Client: Which surface of the target does this minibinder cover? The target is a DUF3124 domain-containing protein from Bacteroidota.

Target sequence: MRHISFFSILCLLIFSCEKKQVSLVSEDLTSKVIKPSETPQLSFKEKYYVAAYSDLYYQEGNDKFQCTVILSLRNVSTTDTLYFTTADYYDSNGKLLRNYLKGETLELKPLESAEYIVEKRESLGGVGANFIVEYGTTSTPKNKALIEAINIGNFSQHGFSFKSRAILINE

Starting binder, 79 residues: GVQVEVENPNAELLDAIFPSPKKLDILVLFENPKTGRLYILDFILDLKDFKKTGDGVYELPVPFKADGDKFSFTVIIRV

A model of the two together, with the target as the first chain:
Amino acid sequence: MRHISFFSILCLLIFSCEKKQVSLVSEDLTSKVIKPSETPQLSFKEKYYVAAYSDLYYQEGNDKFQCTVILSLRNVSTTDTLYFTTADYYDSNGKLLRNYLKGETLELKPLESAEYIVEKRESLGGVGANFIVEYGTTSTPKNKALIEAINIGNFSQHGFSFKSRAILINE
Amino acid sequence: GVQVEVENPNAELLDAIFPSPKKLDILVLFENPKTGRLYILDFILDLKDFKKTGDGVYELPVPFKADGDKFSFTVIIRV
Repeated sequence: MRHISFFSILCLLIFSCEKKQVSLVSEDLTSKVIKPSETPQLSFKEKYYVAAYSDLYYQEGNDKFQCTVILSLRNVSTTDTLYFTTADYYDSNGKLLRNYLKGETLELKPLESAEYIVEKRESLGGVGANFIVEYGTTSTPKNKALIEAINIGNFSQHGFSFKSRAILINE
Repeated sequence: GVQVEVENPNAELLDAIFPSPKKLDILVLFENPKTGRLYILDFILDLKDFKKTGDGVYELPVPFKADGDKFSFTVIIRV
């Protein structure tokens, strides 16, 4: 009964691989996450709003469809380390839906990056969803973080994407 | 090759395909300047309706409505 054993092993391997890829296909950020106690004193801090188009209006506004949204955080500096302390996702009504950092700090060394994905099951954000992002450094950087959302969708036979730039909140 | 463009300050061409020799299918991102709402617009256009406006240049105005208001963009094909 070698064929039965082969099919059983193959099914387990396929199920195991599918289980690992069912949630999200994203990079492992564990090595970039540090505890608040390991975060240095941040003398420079900025806060950003980033529009997230989890939904878009269709045609004359009769319907909507969902996008996948990726929050992209990039350290474009070749010398400075950036420390992200907030990455939060809100719906169209300003309700917090997800806290991605969960009280930890994301440390991006020179030229490092991170991303956070709004999954379809989190698509309750609506047409006016957003991210709030905070980061800092130990001194005023020459090059600030590149922060953007990538809105990705499919419609009929089309695939598309467009970006939302972060807006500095001066407060 | 063939290039497709959309001309309107509040519109961006997201994708363009030719599903047949006579048709152009476009997807357009439009921001209504009055309301700030972002729309996906899907149009299947007949290539015979395009007007030649230059050497290898063909244009078609496309009217549409959003939020009860009338708008338009121009589709440009460069061959």

Consultant: It covers an exposed strand edge and a largely aromatic patch. The binder's fourth strand pairs with the backbone of target Tyr57 and Gln59, while its sheet meets target Leu56, Phe155, His158, Phe160 and Phe162. All structures and outcomes here are computed predictions about the interface, not measurements.

Client: Taking the start as the baseline, is the first trial, Asn8Gln with Leu41Phe, a gain, loss or wash?

Consultant: A predicted loss. Binder Asn8 sits in a loop without steady target contact, while Leu41, on strand four, rests against target Gln59. The variant cannot be placed reliably, so the cause is unclear.

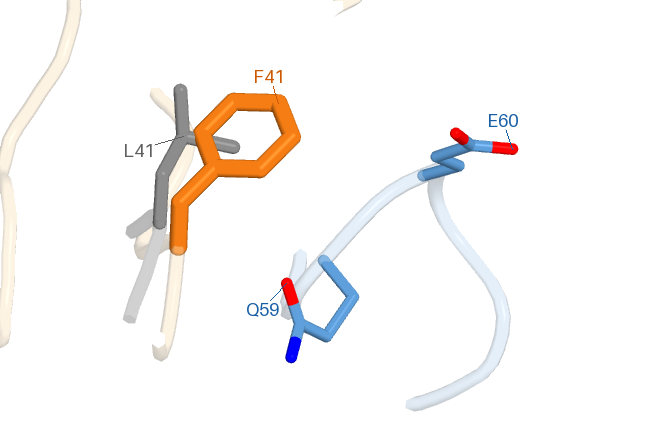
Leu41Phe near target Gln59 and Glu60, with the old side chain gray, the new one orange and target residues blue. The close-ups each come from a single predicted structure, whose polar contacts are dashed; only those that persist from model to model count as bonds in the text.

Client: Does Asp42Asn favour or disfavour binding?

Consultant: It favours predicted binding and becomes the baseline. This fourth-strand position still touches target Phe155, although its backbone hydrogen bond to target Gln59 drops out. The contacts don't explain the gain, but removing a negative charge beside an aromatic ring may help.

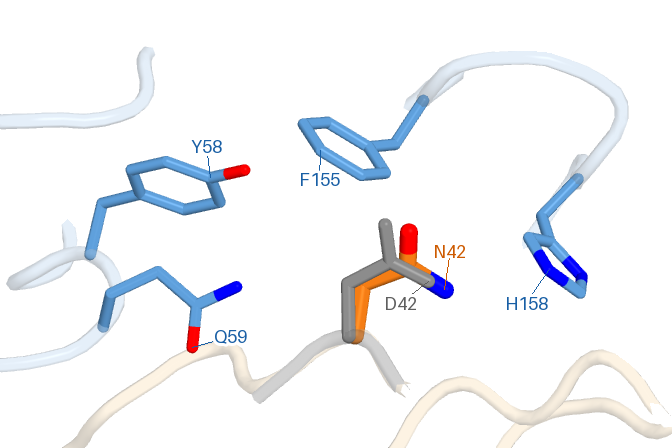
Asp42Asn beside target Tyr58, Gln59, Phe155 and His158.

Client: Does Leu27Tyr gain or lose affinity against that baseline?

Consultant: It loses a great deal of predicted affinity. Binder Leu27, on strand three, nestles among target Phe155, His158 and Phe160. With tyrosine there is no dependable bound arrangement; its larger ring and hydroxyl probably fit this hydrophobic spot poorly.

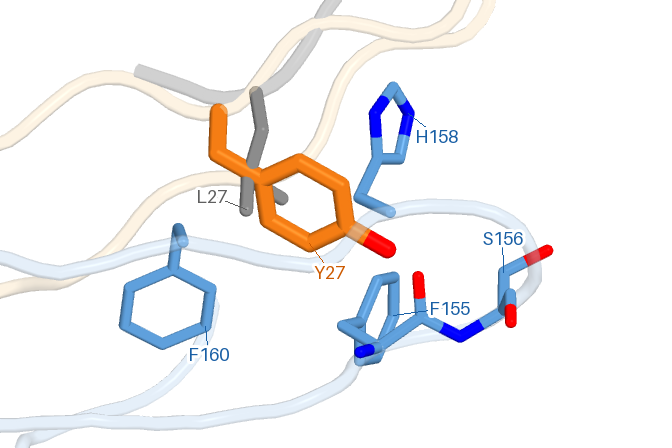
Leu27Tyr overlaid on the baseline pose, with target Phe155, His158 and Phe160.

Client: What is the expected outcome of Leu38Phe with Tyr39Leu?

Consultant: Probably much diminished binding. On strand four, binder Leu38 contacts target Tyr53, Leu56 and Phe162 and pairs with the backbone of target Tyr57. Binder Tyr39 lies against target Tyr57, Gln59 and Gly61. The variant's placement is uncertain, and either mutation might disturb the strand pairing.

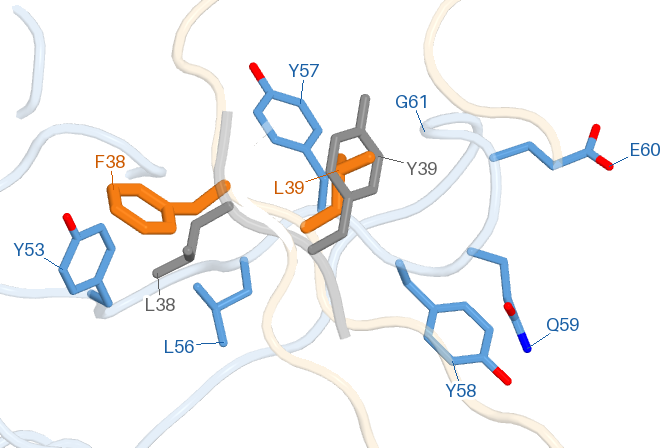
Leu38Phe and Tyr39Leu overlaid on the baseline pose, with target Tyr53, Leu56, Tyr57 and Gln59.

Client: What's the effect of Asp15Pro with Asp67Ala?

Consultant: Negative, as modelled. Binder Asp15, on strand two, touches and hydrogen-bonds to target His158, whereas proline offers only a backbone bond. Binder loop residue 67 also loses its faint contact with target Glu60. A poorer hold on the histidine is plausible, but the mutations aren't separated.

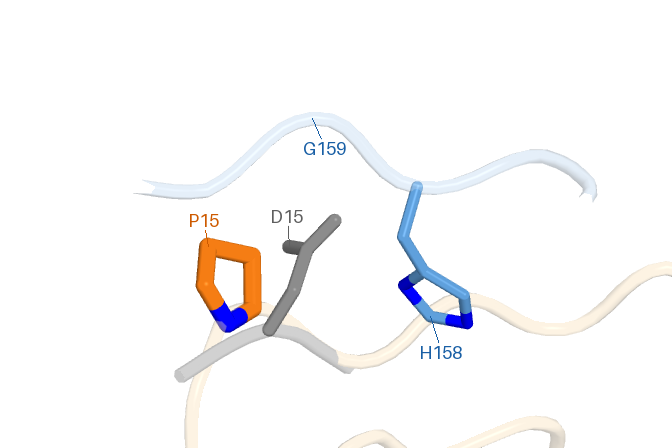
Asp15Pro beside target His158 and Gly159.

Client: Is Asn42Ile expected to enhance or reduce affinity?

Consultant: It is expected to reduce it. Isoleucine touches target Phe155 as asparagine does, but binder Leu27 loses its contact with that ring. The branched, nonpolar side chain may upset the neighbouring packing, so the baseline keeps asparagine.

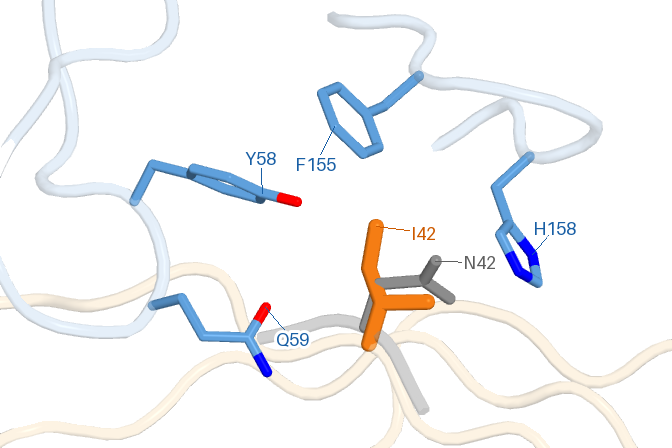
Asn42Ile with target Tyr58, Gln59, Phe155 and His158.

Client: Quick check on Asp15His with Asp25His: gain, loss or wash?

Consultant: A large predicted loss. These binder aspartates, on strands two and three, both hydrogen-bond to target His158, and neither replacement does. Binder His15 merely touches it, while binder His25 lies against target Phe155. Binder Ile17 also loses target Gln157, and binder Leu27 loses target His158. That histidine seems to need well-placed polar partners.

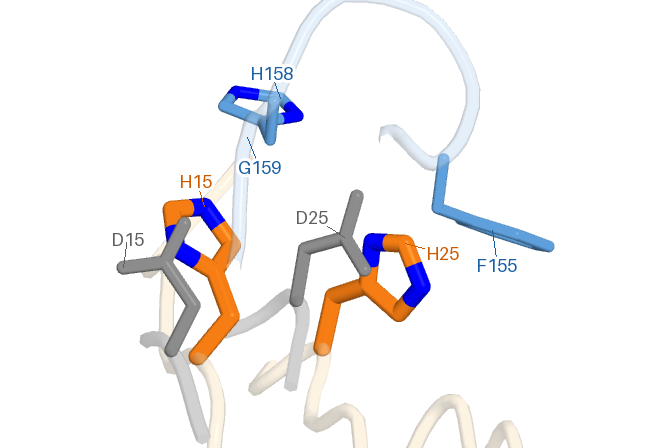
Asp15His and Asp25His around target Phe155, His158 and Gly159.

Client: Would Asp15Ser with Ile40Leu favour or disfavour binding?

Consultant: The pair favours binding in the prediction, and both join the baseline. Serine preserves the hydrogen bond and packing with target His158, so that bond needs no charge at binder position 15. On strand four, Leu40 keeps isoleucine's contacts with target Leu56, Tyr57 and Phe160, adding target Phe65 and Phe155 and backbone pairing with target Gln59. Leucine's shape may fill the patch better, though neither mutation is tested alone.

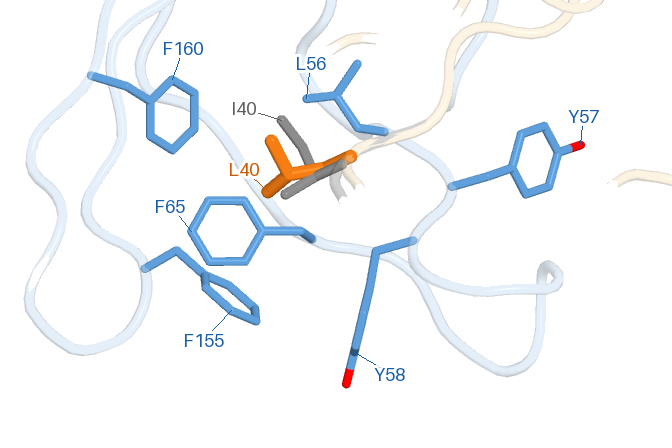
Ile40Leu among target Leu56, Phe65, Phe155 and Phe160.

Client: Does Leu40His with Leu41Met gain or lose affinity?

Consultant: It is predicted to lose heavily. Binder Leu40 supplies hydrophobic packing and strand pairing, while Leu41 touches target Gln59. No trustworthy complex emerges for the variant. Burying polar histidine among phenylalanines could be costly, but methionine may contribute.

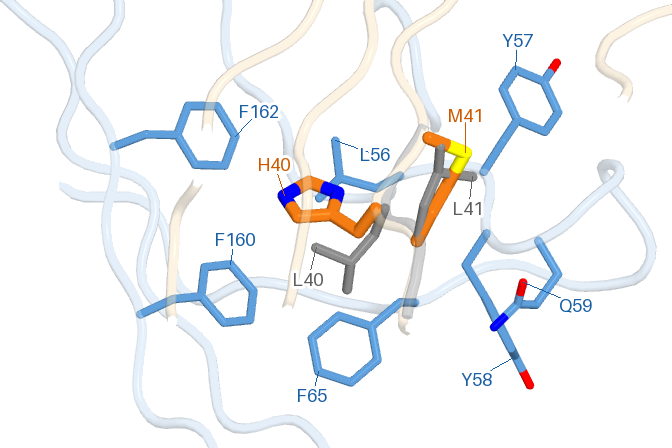
Leu40His and Leu41Met overlaid on the baseline pose, with target Leu56, Gln59, Phe65 and Phe160.

Client: What outcome is expected from Ile17Met with Ile26Leu?

Consultant: Probably unchanged binding, so the baseline stays. On strand two, methionine covers target Gln157 and His158 as isoleucine does. Binder position 26, on strand three, only grazes that histidine either way. Binder Tyr39 picks up target Gly61 without evident benefit.

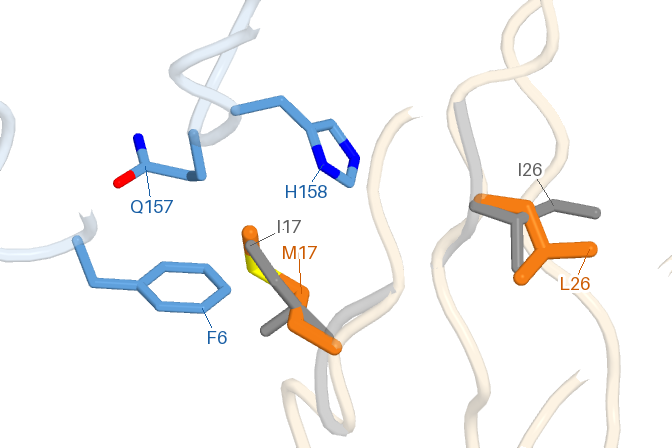
Ile17Met and Ile26Leu near target Gln157 and His158, with the old binder overlaid on the new pose.

Client: And the effect of Leu29Phe?

Consultant: Negative, and strongly so in the prediction. Either residue at this third-strand position reaches target Leu56 and Phe162, but with phenylalanine present, binder Leu38 loses both. The bigger ring appears to crowd out its neighbour.

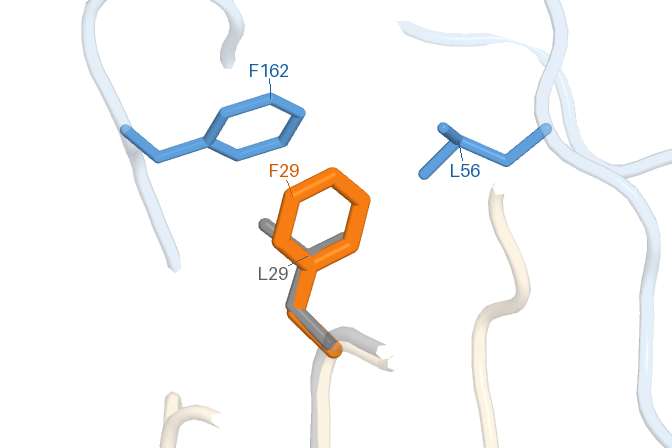
Leu29Phe against target Leu56 and Phe162.

Client: Should Ile17Phe with Asn42His enhance or reduce affinity?

Consultant: It is expected to do neither, and isn't kept. Binder Phe17 retains the contacts with target Gln157 and His158. Binder His42 touches target Phe155 and bonds through its backbone to target Gln59, as asparagine does in the current baseline.

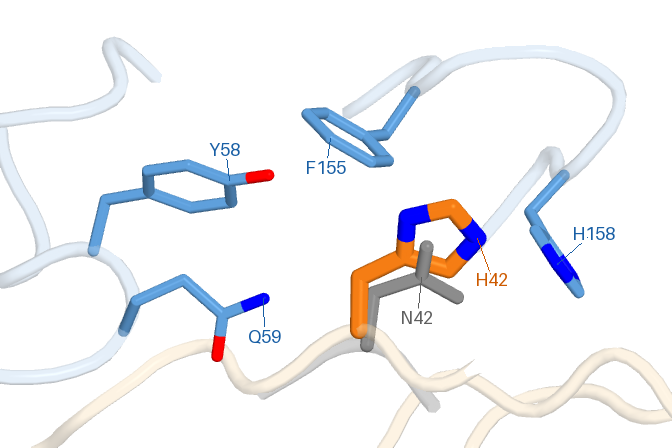
Asn42His beside target Tyr58, Gln59, Phe155 and His158.

Client: Is Ile17Lys with Asn42His a gain, loss or wash?

Consultant: A predicted wash, leaving the baseline in place. Lysine still touches target His158 and trades packing against target Gln157 for a hydrogen bond to its backbone. Binder His42 keeps target Phe155 but lacks the bond to target Gln59. Binder position 17 seems tolerant of quite different chemistry.

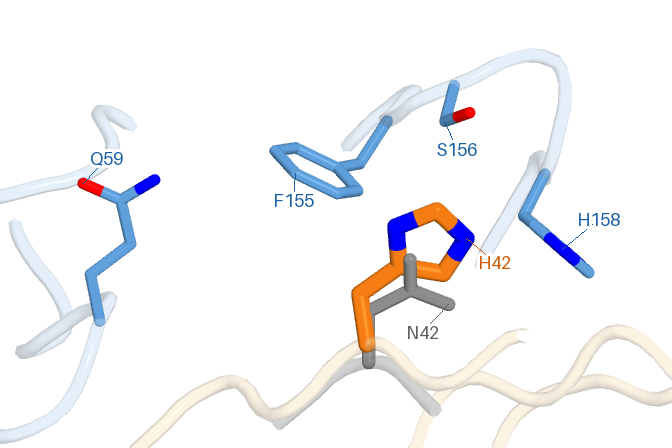
Asn42His near target Gln59, Phe155, Ser156 and His158.

Client: Do Tyr39His and Leu41Gln together favour or disfavour binding?

Consultant: They strongly favour predicted binding, and both enter the baseline. Binder position 39 still rests on target Tyr57, and binder position 41 on target Gln59, but each now hydrogen-bonds to that glutamine's backbone. Binder Asp67 gains backbone pairing with target Glu60, while binder Leu40 loses target Phe155. Satisfying exposed backbone groups probably helps, although the credit belongs to the pair.

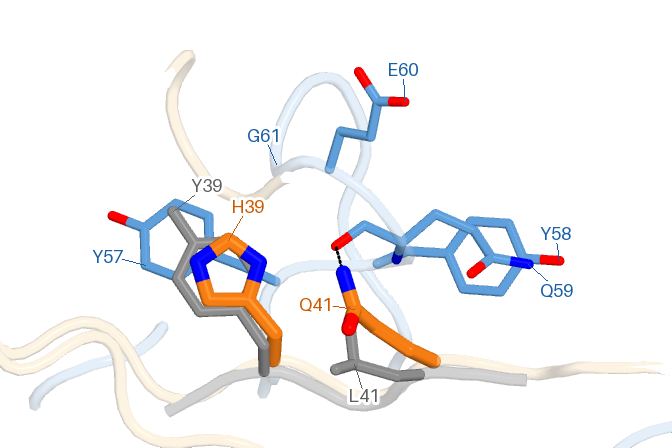
Tyr39His and Leu41Gln along target Tyr57, Gln59 and Glu60.

Client: Does Asn42Gln with Lys70Glu gain or lose affinity?

Consultant: Neither; predicted affinity is conserved and the baseline stands. The longer amide keeps the contact with target Phe155 and the backbone bond to target Gln59. Binder position 70, on strand seven, has no lasting target contact with either charge.

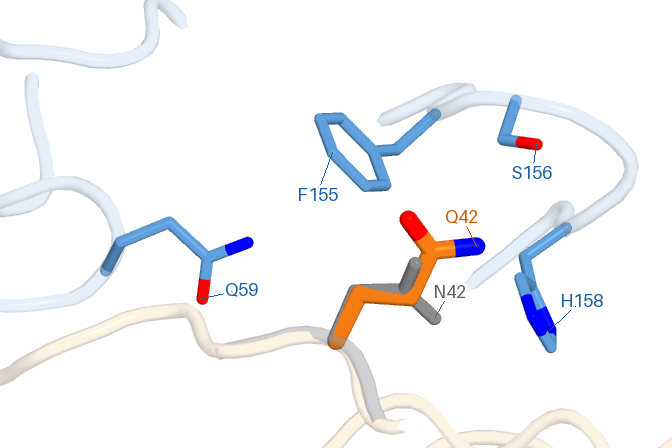
Asn42Gln beside target Gln59, Phe155 and His158.

Client: What should I expect from Leu27His with Arg37Trp?

Consultant: Probably far weaker binding. Binder Leu27 sits among target Phe155, His158 and Phe160, and binder Arg37, on strand four, leans on target Tyr57. The variant has no reliable placement. As with tyrosine, a polar ring may not suit binder position 27, but tryptophan's share is unknown.

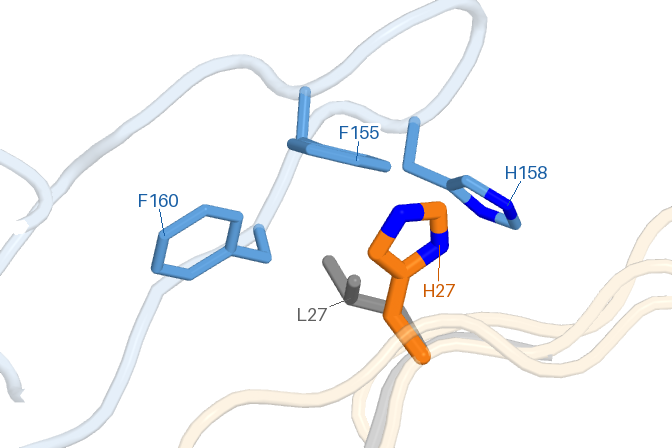
Leu27His overlaid on the baseline pose, with target Phe155, His158 and Phe160.

Client: What does Asp25Gln with Asp67Tyr do to binding?

Consultant: Negative, by a large computed margin. Binder Gln25 loses aspartate's hydrogen bond to target His158, only brushing it and target Phe155, while binder Tyr67 keeps the backbone pairing with target Glu60. Binder Leu40 and Asn42 gain contact with target Tyr58, and binder Ile17 loses target Gln157. The missing hydrogen bond is a likely cause, though this trial doesn't isolate it.

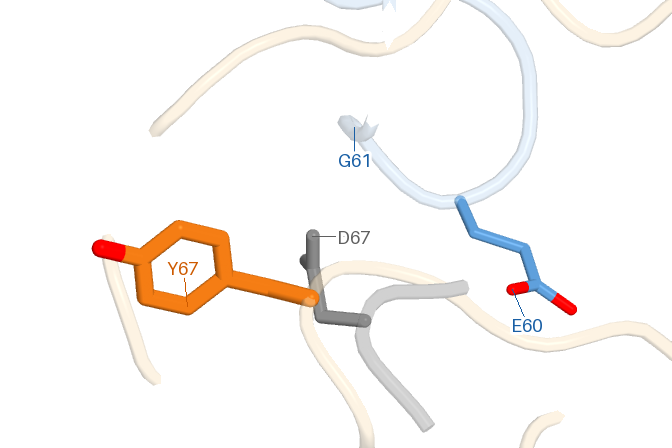
Asp67Tyr beside target Glu60 and Gly61.

Client: Which design comes out best overall?

Consultant: The one carrying Asp15Ser, Tyr39His, Ile40Leu, Leu41Gln and Asp42Asn. It is predicted to bind far better than the start, with a confidently modelled interface.

Its sequence: GVQVEVENPNAELLSAIFPSPKKLDILVLFENPKTGRLHLQNFILDLKDFKKTGDGVYELPVPFKADGDKFSFTVIIRV

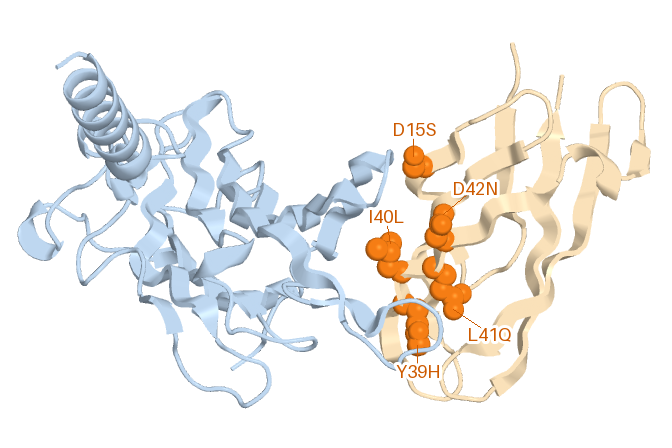
The whole final complex, with the target pale blue, the binder pale orange and side chains that differ from the start as orange spheres.

Client: So what does this target want from a binder?

Consultant: The predictions favour leucines at binder positions 27, 29, 38 and 40 against the hydrophobic patch, with strand four paired to the target's edge. Around that core they favour hydrogen-bonding side chains: binder His39 and Gln41 for the backbone of target Gln59, and binder Ser15 and Asp25 for target His158. Binder position 42 does best when polar and uncharged, while position 17 accepts variety.

They disfavour aspartate or isoleucine at binder position 42, rings in place of the core leucines, and giving up side-chain hydrogen bonds to target His158, though much of the evidence for those last two comes from paired mutations.